The target was an SRPBCC family protein from Leotiomycetes.

Target sequence: MTANTQIEIEASPEEVKNVFFDFPNWREIKNDMIKTVARLPGHAEGPIQKGEKLAVNFRGVNSQVTVLENSPSEFKWRGDTLYVMSGEHSFRFEPSKTTPGGTTFYNSEEPFRLSILVMKLLPATTMFNQFCKDFKARVESVKQEGTKF

Starting binder sequence: MSEEAKQAIERWRQIAKMLKEHSDSPKTKRVVDALEKLADELEAAGDVNAEEIYEMNLEVIEEIVDEQ

Computed backbone of the complex, before any changes:
Amino acid sequence: MTANTQIEIEASPEEVKNVFFDFPNWREIKNDMIKTVARLPGHAEGPIQKGEKLAVNFRGVNSQVTVLENSPSEFKWRGDTLYVMSGEHSFRFEPSKTTPGGTTFYNSEEPFRLSILVMKLLPATTMFNQFCKDFKARVESVKQEGTKF
Amino acid sequence: MSEEAKQAIERWRQIAKMLKEHSDSPKTKRVVDALEKLADELEAAGDVNAEEIYEMNLEVIEEIVDEQ
Repeated sequence: MTANTQIEIEASPEEVKNVFFDFPNWREIKNDMIKTVARLPGHAEGPIQKGEKLAVNFRGVNSQVTVLENSPSEFKWRGDTLYVMSGEHSFRFEPSKTTPGGTTFYNSEEPFRLSILVMKLLPATTMFNQFCKDFKARVESVKQEGTKF
Repeated sequence: MSEEAKQAIERWRQIAKMLKEHSDSPKTKRVVDALEKLADELEAAGDVNAEEIYEMNLEVIEEIVDEQ
């Protein structure tokens, strides 16, 4: 089972990514599916690298994930098997084809093992859509604040 | 018992709690019970056969989830 959701954001891919990678302020998204994301103490300076581990709180479950991809258009991580949040989670930031100057933001998961079974019992599409909505609202709020002054 | 096993047990109990909060179907209740049993079995066994206990219980949970 794969969950795939998307939303249009009225901000450029660069603006969207600036909010996304501002992990210290991730809580301002106010989303219950992904409550926090943090780089581990002692992480290297600079951009997040493939292989770096992150602490993620997924719906109240504390997890550690490994970054698989951090390209201009995609950020992907993999959960550990024993942490039950096993799977590959992908965020994509594509220039929108329907919103000039905007971004099509994709939020998707390819679950493994126990996570497959858990996602079958949850309203996964609803949860993934809610993250898209909360993130959109956060990005557009940040952009609006920057243009007021 | 290792920190990894303790964390796994905690995660499974957290997932059971999460499932209870989002569904009260008979199927979900059976999966919650199976997850709590899995956690209890690993807690009792410690690190002995932890991966085997996990794999066997995954099969049980899968059968419940895939029932018609």

All structures and binding outcomes described here were computed, and none was measured experimentally.

## Mutant 1

Y54N was predicted to reduce affinity compared with the starting design, the first baseline. Binder Y54, on helix 3, had only grazed target R113 and L114, yet the mutant could not be placed reliably on the target. Such light contacts did not explain the loss.

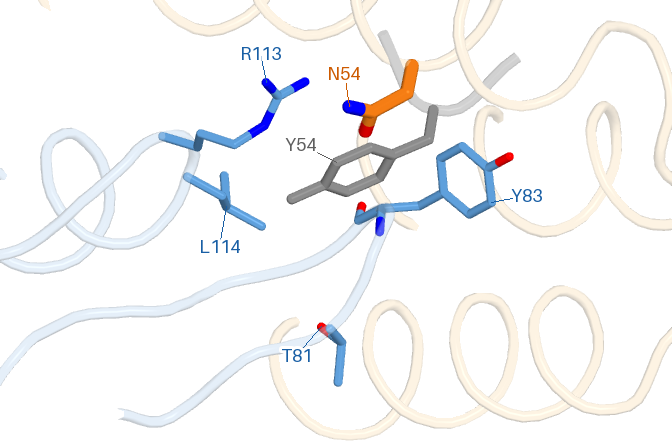
Y54N, with the old side chain in gray, the new one in orange, and target T81, Y83, R113 and L114 in blue. Throughout, dashed lines are the polar contacts of just the one model drawn; only those that persist from model to model count as bonds in the text.

## Mutant 2

The R11Q/H22Q/V31M mutant showed reduced binding in the model. Binder Q11 kept the hydrogen bond to the target's N62 backbone, and M31 still met target L121. However, Q22 lost histidine's hydrogen bond to target R59, and binder D66 lost its salt bridge to target K120. Either loss may have contributed.

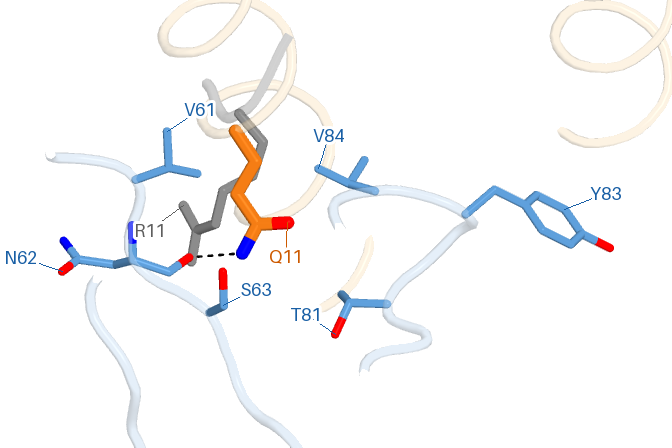
R11Q, with target V61, N62, S63, T81, Y83 and V84.

## Mutant 3

Applied to the baseline, A8I/L35S/L58I was predicted to disfavor binding. No dependable complex emerged. Binder L35 and L58 had both rested against target L114, so a polar serine and a differently branched isoleucine may have disturbed that hydrophobic patch, although neither was tested alone.

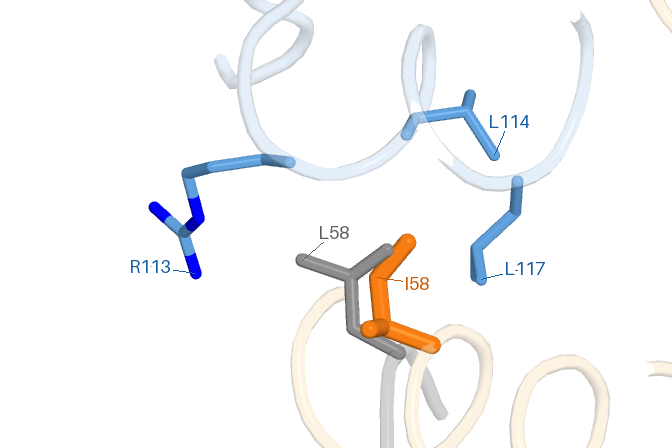
L58I, with target R113, L114 and L117.

## Mutant 4

E51D/Y54F/E55D gave a computed loss in affinity. On binder helix 3, D51 gained contact with target Y83, F54 lay against target R113, and D55 kept the salt bridge to that arginine. These contacts offered no clear reason for the decline.

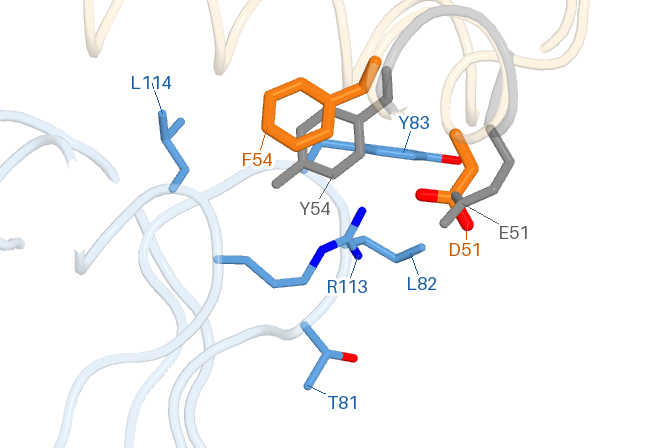
Y54F and E51D, with target T81, L82, Y83, R113 and L114.

## Mutant 5

D66Y probably bound more tightly, according to the model, and became the baseline. On helix 3, a salt bridge to target K120 gave way to packing against target L117 and K120. An aromatic ring can cover both a leucine and the hydrocarbon stem of a lysine, which may have outweighed the ion pair. Binder S23 and T28 also gained hydrogen bonds to the target's L121 backbone.

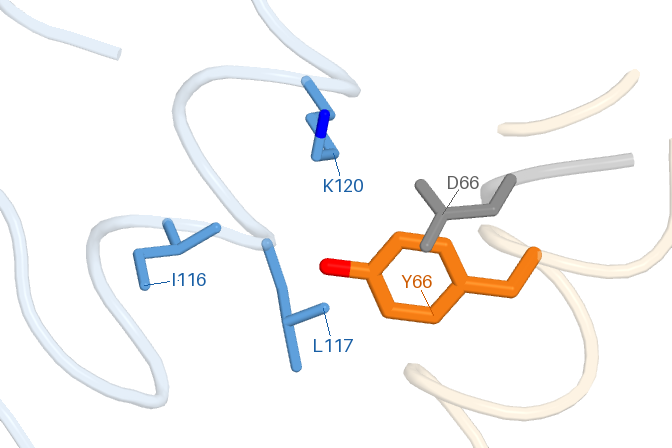
D66Y, with target I116, L117 and K120.

## Mutant 6

H22R/T28V/Y54D was predicted to reduce affinity relative to the new baseline. Binder R22 bonded to the backbone of target R59 but brought two positive charges together, a plausible penalty. Binder V28 traded its hydrogen bond to target L121 for packing, and D54 lay against target Y83 and V84, where its charge may have been unwelcome.

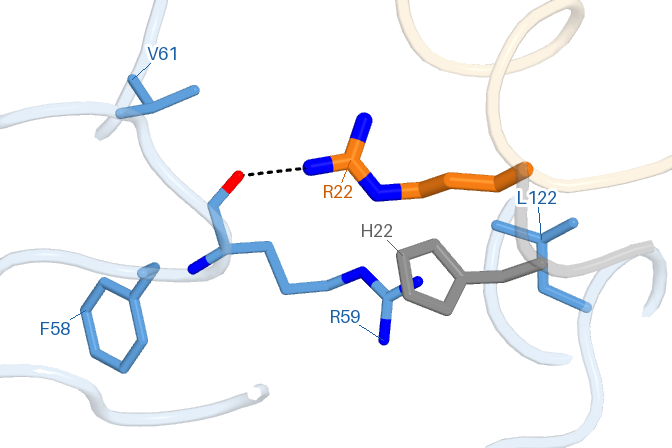
H22R, with target F58, R59, V61 and L122.

## Mutant 7

The I15V mutant showed weaker predicted binding. Binder I15, on helix 1, had pressed against target V61, whereas valine only brushed target V118. Being one carbon smaller, it apparently could not fill the same space.

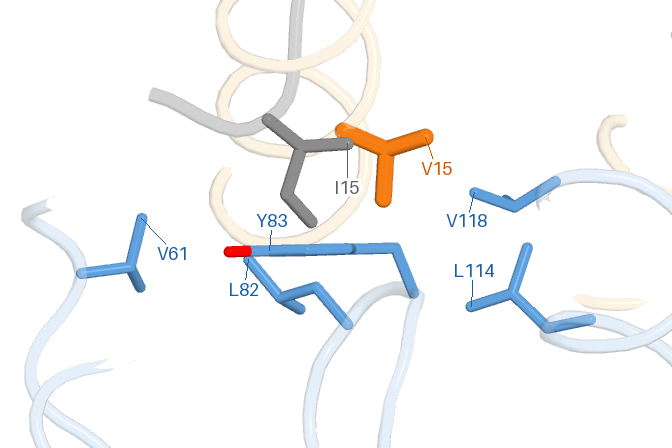
I15V, with target V61, L82, Y83, L114 and V118.

## Mutant 8

Applied to the baseline, R11F disfavored binding in the model. This helix 1 position exchanged its hydrogen bond to the target's N62 backbone for contact with target V84. The binder shifted and its H22 lost hold of target R59, suggesting that, in this background, accommodating the ring cost interactions further along the helix.

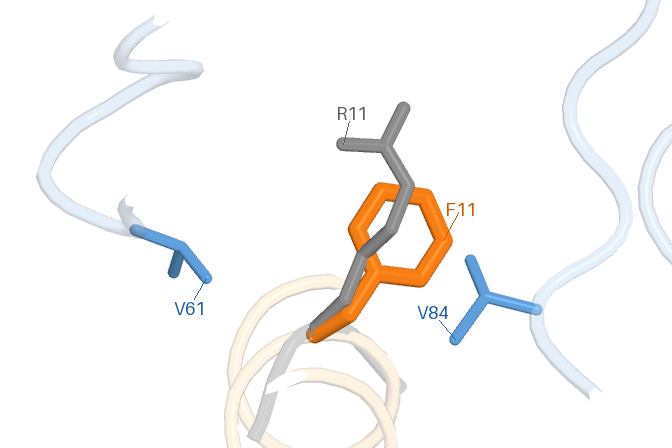
R11F, with target V61 and V84, and the old binder overlaid on the new pose.

## Mutant 9

V31D/Y54F/E55Y produced a large computed loss in affinity, with no trustworthy bound arrangement. Binder V31 had touched target L121, Y54 had touched target V84, and E55 had paired with target R113. Putting a charge beside leucine and removing a salt bridge were both plausible causes.

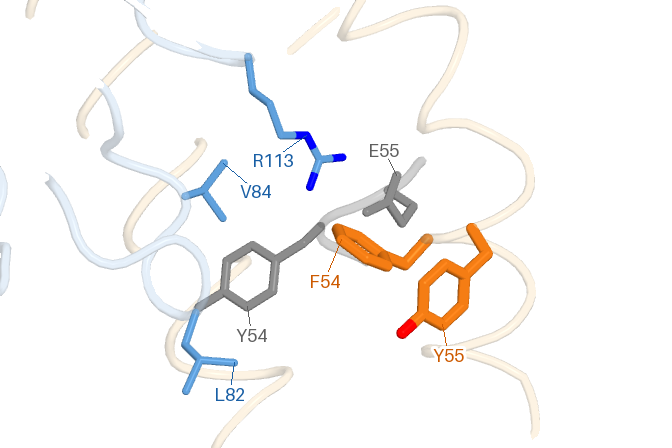
Y54F and E55Y overlaid on the earlier design's pose, with target L82, V84 and R113.

## Mutant 10

Y54N, now alongside D66Y, was modeled as probably tighter and was carried forward. Binder Y54 had been leaning on target V84, while asparagine instead formed a hydrogen bond to the target's L82 backbone. A short amide suits the exposed backbone of a loop. The same substitution had hurt the starting design, where Y54 had different neighbors, so its value seemed to depend on how helix 3 sat.

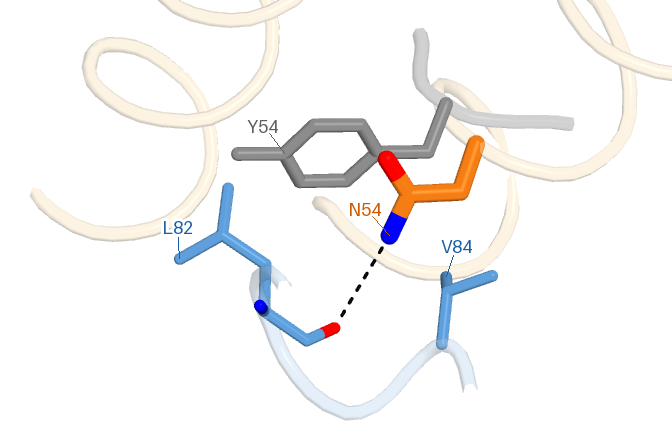
Y54N, with target L82 and V84.

## Mutant 11

V31S was predicted to reduce affinity sharply against the Y54N/D66Y baseline. Binder V31, on helix 2, had packed against target L121, and with serine the complex could not be modeled confidently. Like the mutant containing V31D, this suggested that the position needed a nonpolar side chain.

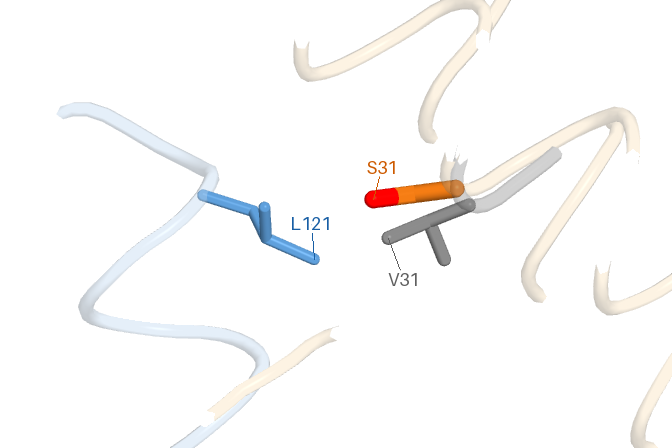
V31S overlaid on the earlier design's pose, with target L121.

## Mutant 12

The E62Q mutant showed greatly reduced binding in the model. Binder E62, on helix 3, had formed a salt bridge with target R113 and lain against target L117, but glutamine made no lasting contact. Because the two side chains are nearly the same size, the missing charge was the likely cause.

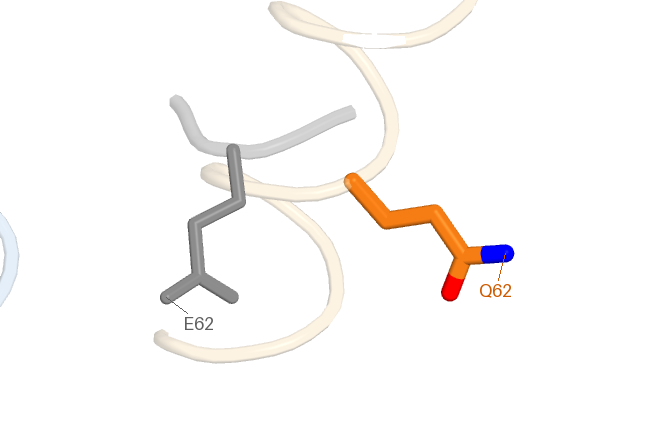
E62Q, with the old binder overlaid on the new pose and no target residue near enough to draw.

## Mutant 13

Applied to the baseline, H22D/S23T/E62Q was predicted to disfavor binding strongly. Binder H22 had bonded to target R59, and S23 had skimmed target L121 and L122, but the mutant's placement was too uncertain to assign contacts. E62Q had been very damaging alone, so little could be learned about the other substitutions.

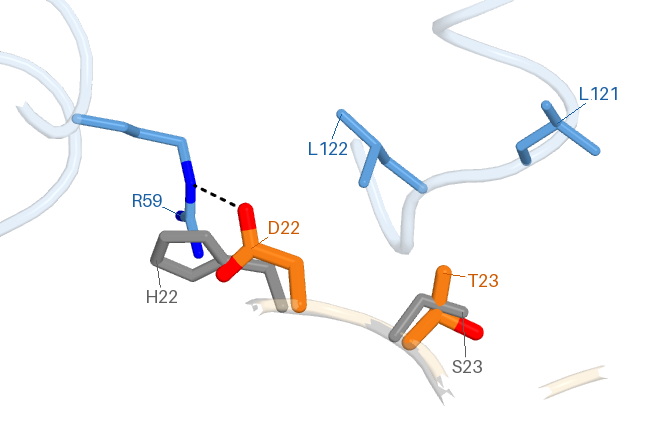
H22D and S23T, with target R59, L121 and L122.

## Mutant 14

R11F/H22E/T28V brought a large computed gain in affinity and became the baseline. Binder F11 settled among target V61, T81 and L114, while binder Q14 took over the hydrogen bond to the target's N62 backbone. Binder E22 replaced histidine's hydrogen bond with a salt bridge to target R59 and also touched target L122 and M127. Binder V28 packed against target L121 instead of bonding to its backbone.

R11F had fared poorly alone, and T28V had belonged to a losing mutant. Perhaps the salt bridge steadied helix 1 so that the ring could fit, but Y54N had also arrived since then, and no single substitution could be credited.

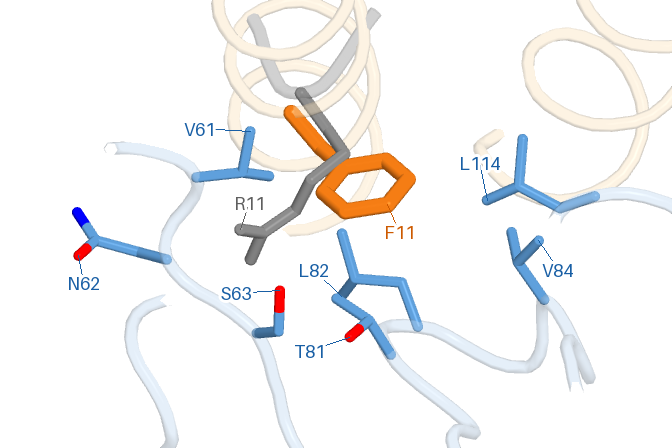
R11F, with target V61, N62, S63, T81, L82, V84 and L114.

## Mutant 15

I61V was modeled as probably looser than this baseline. On helix 3, valine still reached target L117, but neighboring binder E62 lost its salt bridge to target R113. The larger isoleucine may have helped position the helix for that pairing.

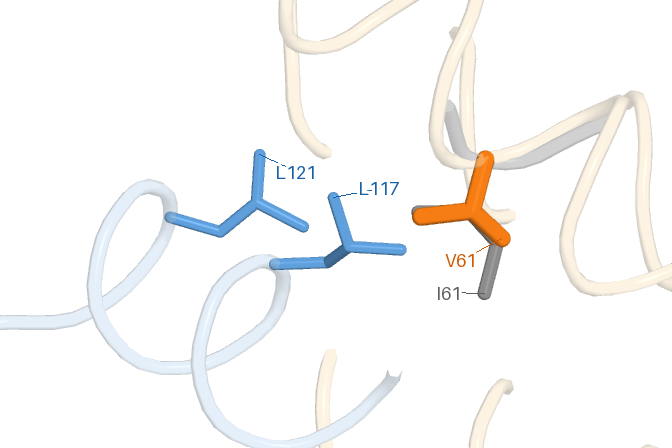
I61V, with target L117 and L121.

## Mutant 16

V65D was predicted to lower affinity greatly. Binder V65, on helix 3, had nestled among target L117, K120 and L121, whereas aspartate held no stable contact and the binder shifted. Burying a carboxylate between leucines probably cost more than the nearby lysine could repay.

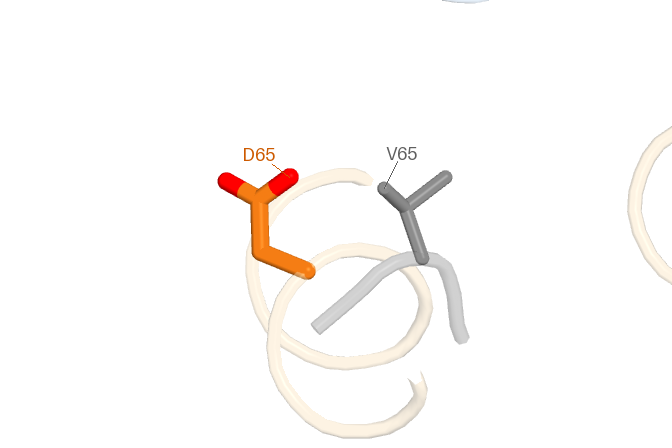
V65D, with the old binder overlaid on the new pose and no target residue near enough to draw.

## Mutant 17

The K27L/L58W/Y66D mutant showed much weaker predicted binding. The binder docked differently, with its L27 against target L117 and L121. Position 58 lost target R113 and L114, and position 66 lost target L117 and K120. Tryptophan may have been too bulky, and Y66D undid an earlier gain, but their effects were not separated.

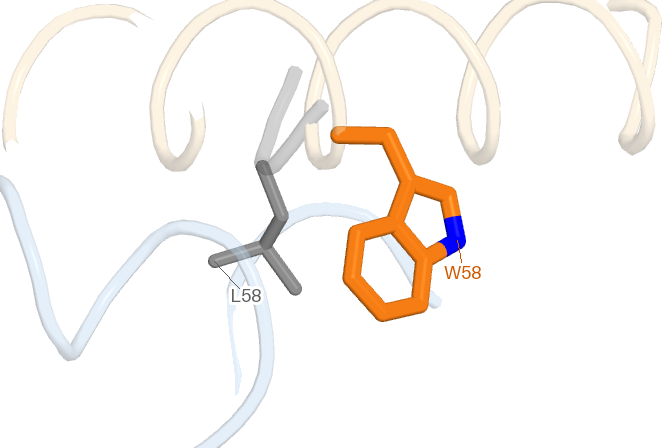
L58W, with the old binder overlaid on the new pose and no target residue near enough to draw.

## The final design

The best design was mutant 14, which carried R11F/H22E/T28V/Y54N/D66Y and was predicted to bind far better than the start, in a confidently modeled complex.

Final binder sequence: MSEEAKQAIEFWRQIAKMLKEESDSPKVKRVVDALEKLADELEAAGDVNAEEINEMNLEVIEEIVYEQ

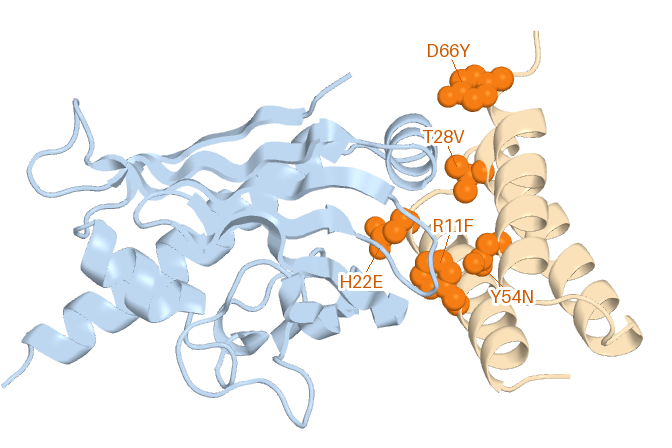
The final complex, with the target in pale blue, the binder in pale orange, and side chains that differ from the start as orange spheres.

The predictions favored a binder that covered the target's helical L114, L117 and L121 with nonpolar side chains. Binder V28, V31, L58, I61 and V65 supplied aliphatic packing, and aromatic Y66 extended it to target K120. On helix 1, binder F11, W12, I15, M18 and L19 continued the hydrophobic surface toward target V61, V84 and L122.

Around that core, they favored acids facing the target's arginines, with binder E22 opposite R59 and binder E55 and E62 opposite R113, and amides at binder positions 14 and 54 to meet loop backbone. F11 and N54 were favored only in the company of other substitutions. The changes to avoid, by these predictions, were polar or charged residues at binder positions 31 and 65, shortening I15 or I61, neutralizing E62 and, less certainly, a positive charge at 22 or a bulky ring at 58.